Student: The target is the Derepression protein from Enterobacterales, with this sequence: MAHLSIEAYHKLNRASAVSQFVGGDLQRREMNGLHQLYIPQIFSYLHEDISFVLEELKAKGLCQEFLSQGGLSELHGGE

The starting minibinder has this sequence: SDDAGLSPAQKVRRRRILKQIAIDSKDVSEANDALHDVHQQIADTAKRFGEKGAEEKLKKLMAEPKKTVITFHKKVSALRANLIALN

Tutor: Every structure we discuss, and every gain, loss or unchanged result, is a computational estimate rather than a measurement.

Student: The first candidate has aspartate in place of the binder's Ser29. Does that weaken or strengthen the predicted association?

Tutor: It does neither. Ser29, on the binder's first helix, rests against the target's His47, and aspartate makes a hydrogen bond to it instead. That bond may only repay the cost of drawing a charged group away from water. The starting design remains the incumbent, our best so far.

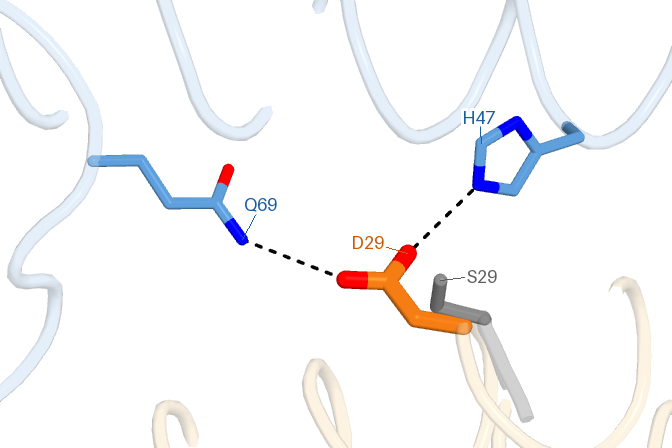
Aspartate (orange) in place of the binder's Ser29 (gray), with target residues His47 and Gln69 in blue. The close-ups each come from a single predicted structure, whose polar contacts are dashed; some don't hold up in repeat predictions, and the text doesn't count them.

Student: Is serine in place of Phe72 predicted to outperform the incumbent at binding?

Tutor: No, it underperforms by a wide margin. From the binder's second helix, Phe72 lays its ring against the target's Ser19, Phe43 and Leu46. The serine candidate cannot be placed reliably on the target, so its contacts are unknown. A small polar side chain probably leaves this largely hydrophobic patch uncovered.

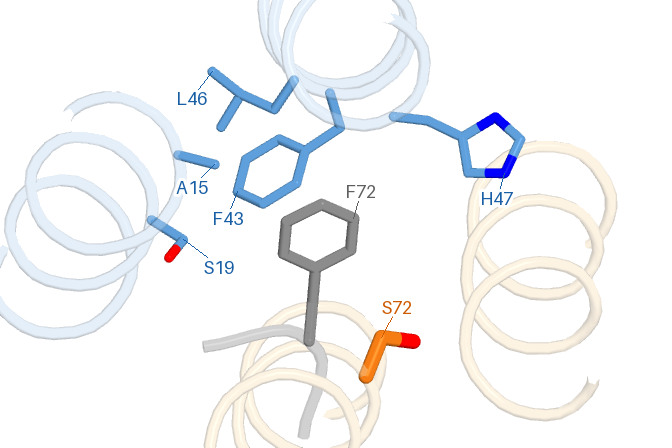
Serine in place of Phe72, overlaid on the incumbent's pose, with target residues including Ser19, Phe43 and Leu46.

Student: Up, down or flat: how does glutamine in place of Phe72 affect modelled binding?

Tutor: Down. Glutamine meets the target's Ile50 instead of the ring's partners, and the binder shifts, gaining some contacts and losing others. Both polar replacements fall short, which suggests the site prefers a large hydrophobic group. Phe72 stays.

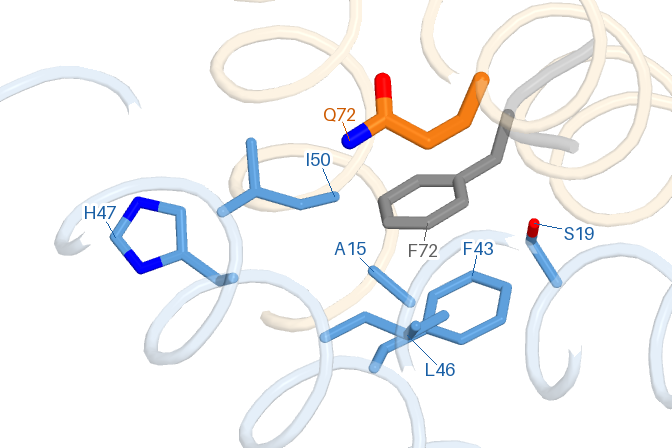
Glutamine in place of Phe72, with target residues including Ser19, Phe43, Leu46 and Ile50.

Student: Describe the change in predicted affinity with isoleucine in place of Leu83.

Tutor: Predicted affinity rises, and this candidate becomes the incumbent. Either side chain, late in the second helix, sits against the target's Leu4, Leu12 and Leu57. Elsewhere, the binder's His39 gains hydrogen bonds to the target's Gln36, and the binder's Leu79 reaches the target's Ile50. Isoleucine branches closer to the backbone and may seat the helix differently among the same leucines.

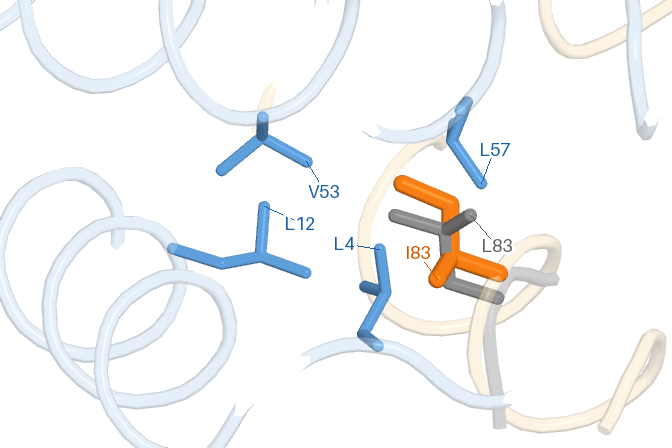
Isoleucine in place of Leu83, with the target's Leu4, Leu12, Val53 and Leu57.

Student: Is serine in place of Ile23 likely to harm binding?

Tutor: No, it is predicted to be neutral, and the incumbent stands. Ile23, on the first helix, touches the target's Leu75, whereas serine finds no lasting partner. Gains elsewhere may compensate: the binder's Arg14 forms a salt bridge with the target's Glu65, and the binder's Arg15 meets the target's Phe66.

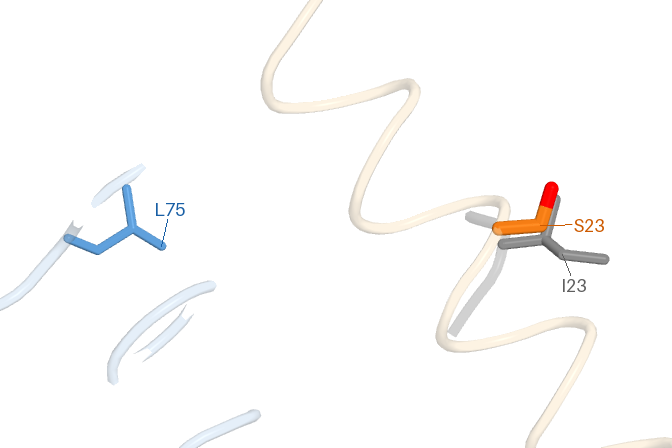
Serine in place of Ile23, with the target's Leu75.

Student: Does histidine in place of Arg80 weaken or strengthen the computed association?

Tutor: It weakens it, so Arg80 stays. Both side chains reach from the second helix to lie against the target's Leu12 and hydrogen-bond to its Asn13. The differences are farther off, including a lost contact between the binder's Lys19 and the target's Phe66. The shorter, stiffer histidine may hold its partners at some cost to the overall fit, though the local contacts don't explain the drop.

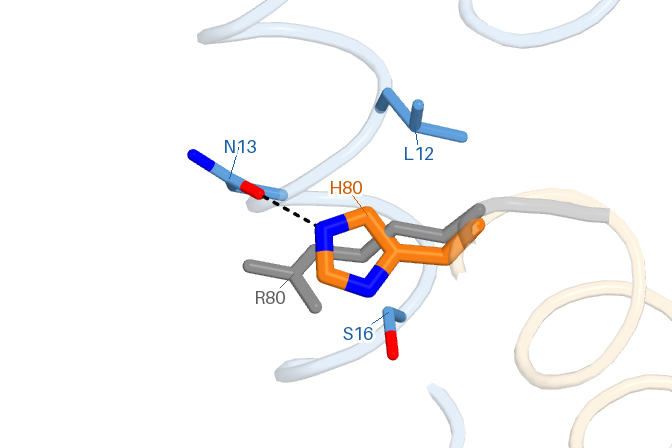
Histidine in place of Arg80, with the target's Leu12, Asn13 and Ser16.

Student: Is glutamate in place of Asp2 expected to bind better than the incumbent?

Tutor: No, they perform alike, and the edit is left behind. Asp2, in the binder's opening loop, has no stable hold on the target, and glutamate only grazes the target's Gly61. Lengthening a peripheral side chain while keeping its charge presumably changes little.

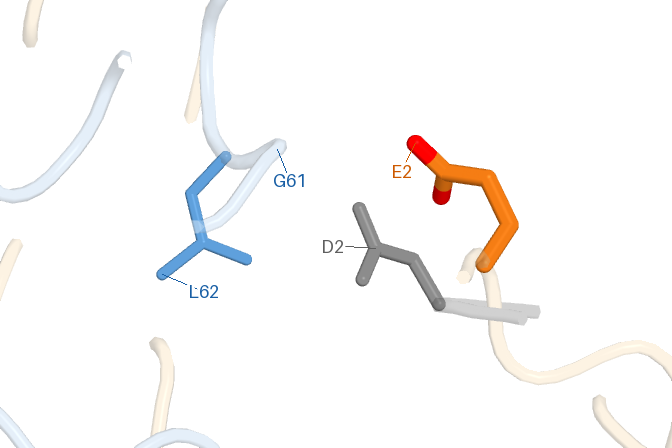
Glutamate in place of Asp2, with the target's Gly61 and Leu62.

Student: With tyrosine in place of Lys19, is predicted binding up, down or flat?

Tutor: Flat, so lysine stays. Either residue on the first helix leans on the target's Phe66, while the tyrosine candidate loses the contact between the binder's Leu86 and the target's Leu62. Lysine's hydrocarbon stem may already offer much of what a ring could.

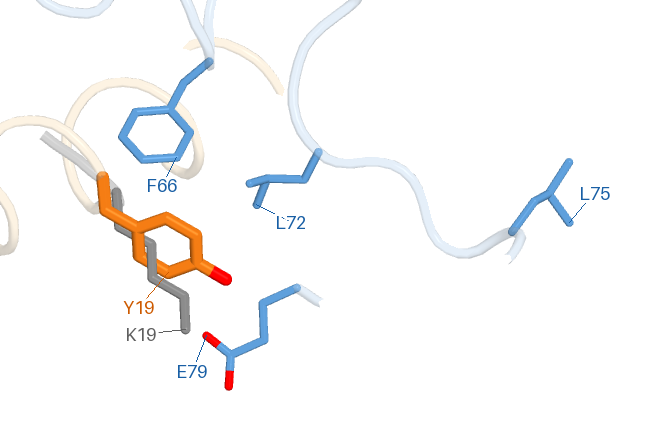
Tyrosine in place of Lys19, with the target's Phe66, Leu72, Leu75 and Glu79.

Student: What happens to predicted affinity with glycine in place of His39?

Tutor: It rises, giving a new incumbent. His39, on the first helix, contacts the target's Met31, Gln36, Ile39 and Pro40, with hydrogen bonds to Gln36. Glycine merely brushes the target's Pro40 and Phe43, but the binder moves. Its Ser25, Val28 and Asn32 gain contacts with the target's Cys63, Leu54 and Ile50 respectively, while the binder's Leu18 and Lys19 lose contacts. I infer that histidine, however well connected, is bulky enough to obstruct a better overall fit.

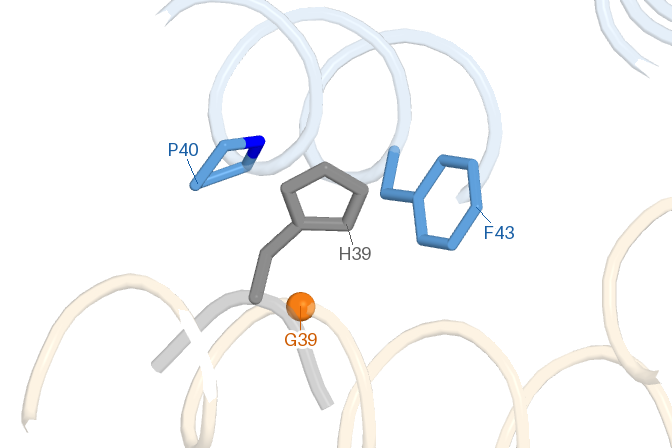
Glycine in place of His39, with the earlier binder overlaid on the new pose beside the target's Pro40 and Phe43.

Student: Is tyrosine in place of Val28 likely to be harmful to binding?

Tutor: Yes, it is predicted to be harmful, and valine stays. Val28, on the first helix, fits against the target's Leu54. Tyrosine instead contacts the target's Ile50 and His47, hydrogen-bonding to the latter. The pose shifts, and the binder's Asn32 loses both its contact with the target's Ile50 and its hydrogen bond to the target's Ser51. The large ring seems to displace more than it contributes.

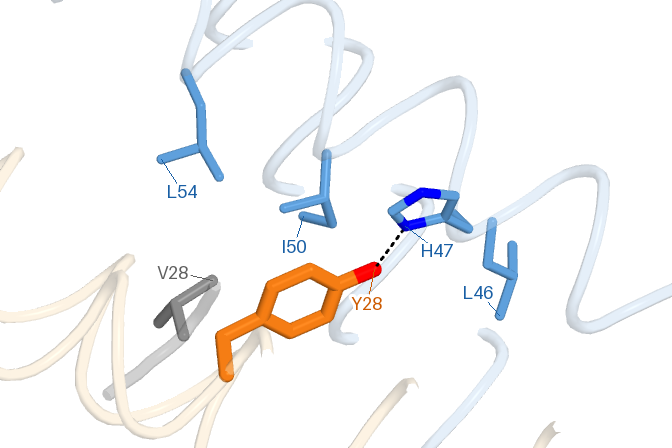
Tyrosine in place of Val28, with the target's Leu46, His47, Ile50 and Leu54.

Student: Does valine in place of Ile21 weaken or strengthen the modelled association?

Tutor: It does neither, so the incumbent holds. Both side chains only skim the target's Leu62 from the first helix, so trimming a carbon probably removes little useful packing.

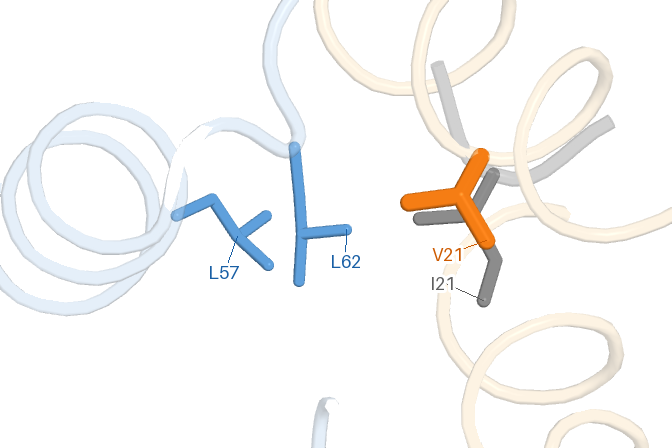
Valine in place of Ile21, with the target's Leu57 and Leu62.

Student: Does tyrosine in place of Phe49 outperform the incumbent in predicted binding?

Tutor: No, they come out alike, and phenylalanine remains. Neither ring in this binder loop engages the target steadily, so the added hydroxyl apparently has nothing to grip.

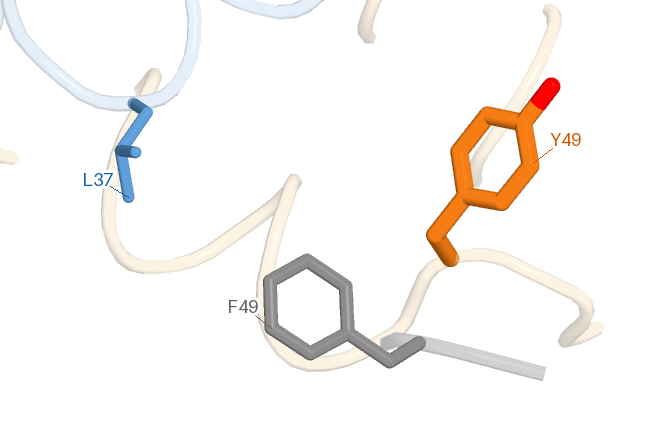
Tyrosine in place of Phe49, with the target's Leu37.

Student: Up, down or flat: what does arginine in place of Lys11 do to computed binding?

Tutor: Flat, and the edit is dropped. This first-helix position keeps its positive charge and has no persistent target contact either way, which plausibly explains the indifference.

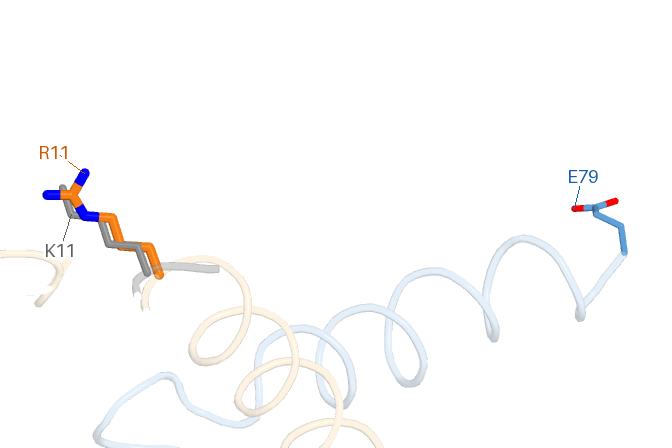
Arginine in place of Lys11, with the target's Glu79.

Student: How does predicted affinity change with alanine in place of Pro65?

Tutor: It rises, and this candidate takes over as incumbent. Pro65, in the second helix, touches the target's Ile39 and Phe43. Alanine keeps only Phe43, while the binder's Met62 gains the target's His35. That gain also appears in the neutral candidate with arginine at position 11, so it is a weak explanation. Alanine favors helices and restores the backbone NH that proline lacks, which may matter more.

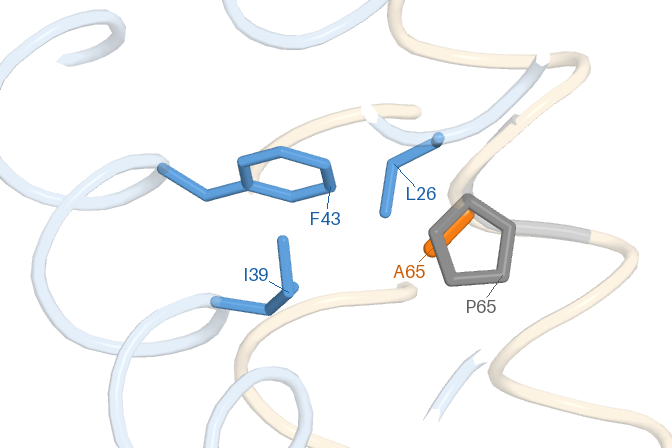
Alanine in place of Pro65, with the target's Leu26, Ile39 and Phe43.

Student: Is methionine in place of Val69 likely to hurt binding?

Tutor: No, the prediction is neutral, so valine stays. Val69, on the second helix, nestles against the target's Ser19, Val22 and Phe43. Methionine keeps those and extends to the target's Gly23, Leu26 and Leu46. The cost of ordering its flexible chain may cancel the extra packing.

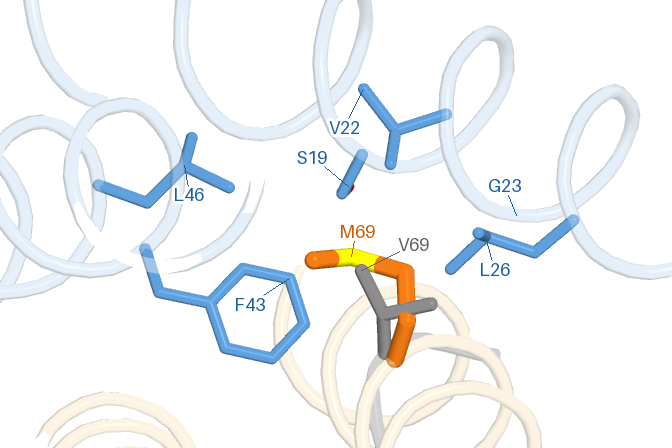
Methionine in place of Val69, with the target's Ser19, Val22, Gly23, Leu26, Phe43 and Leu46.

Student: And does isoleucine in place of Val69 weaken or strengthen the predicted association?

Tutor: Neither, and the incumbent is unchanged. Isoleucine has the same target partners as valine. Together with methionine, it suggests that a modest hydrophobic side chain is enough here.

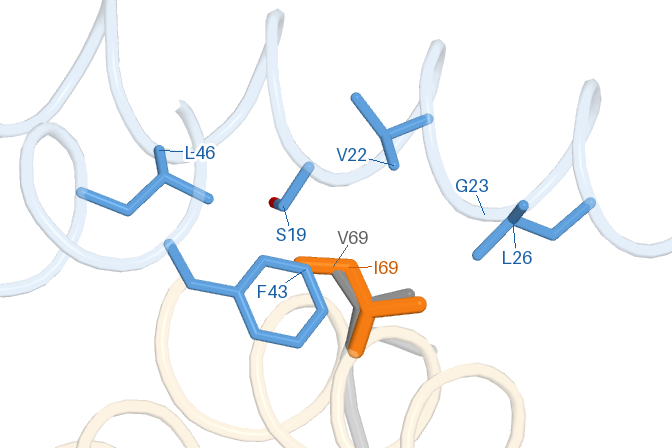
Isoleucine in place of Val69, with target residues including Ser19, Val22 and Phe43.

Student: Is phenylalanine in place of Ile83 predicted to outperform the incumbent?

Tutor: No, they perform alike, so isoleucine is kept. In the current pose, Ile83 contacts the target's Leu4 and Leu57, and phenylalanine adds the target's Leu62. With isoleucine ahead of leucine earlier and level with phenylalanine now, shape may count for more than size.

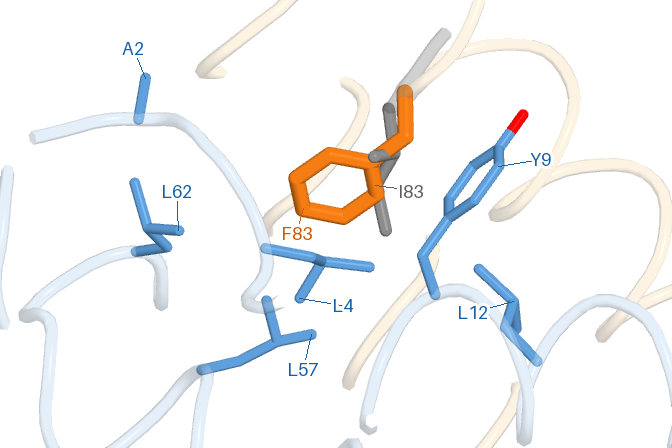
Phenylalanine in place of Ile83, with target residues including Leu4, Leu57 and Leu62.

Student: Which candidate is best overall?

Tutor: The one combining isoleucine in place of Leu83, glycine in place of His39 and alanine in place of Pro65. Its predicted binding is far better than the starting design's, and its interface is modelled with confidence. Its sequence is: SDDAGLSPAQKVRRRRILKQIAIDSKDVSEANDALHDVGQQIADTAKRFGEKGAEEKLKKLMAEAKKTVITFHKKVSALRANIIALN

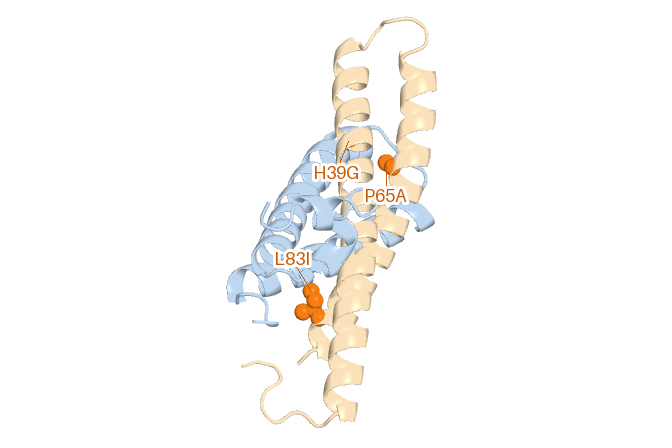
The whole final complex, with the target pale blue, the binder pale orange and the side chains that differ from the start as orange spheres.

Student: What does this target want from a binder?

Tutor: The predictions favor two helices covering its hydrophobic surface. On the second helix, they favor a large nonpolar side chain like Phe72 against the target's Ser19, Leu46 and Ile50, a modest hydrophobic one at 69, and isoleucine or phenylalanine at 83 against the target's Leu4 and Leu57. On the first, compact Val28 suits the target's Leu54, while the binder's Leu35, never varied, covers the target's Phe43 and Leu46.

Polar contacts accompany that packing. The binder's Arg80 hydrogen-bonds to the target's Asn13 and fares better than histidine. The binder's Asn32 bonds to the target's Ser51, and the binder's His73 to the target's Ser16 and Ser19, though no edit tests either.

Near the target's Phe43, the predictions favor small residues: glycine at binder position 39 and alanine at 65. They argue against histidine at 39, proline at 65, serine or glutamine at 72 and a bulky tyrosine at 28. Conservative edits on the periphery make little predicted difference, and extra contacts alone are no assurance of a better candidate.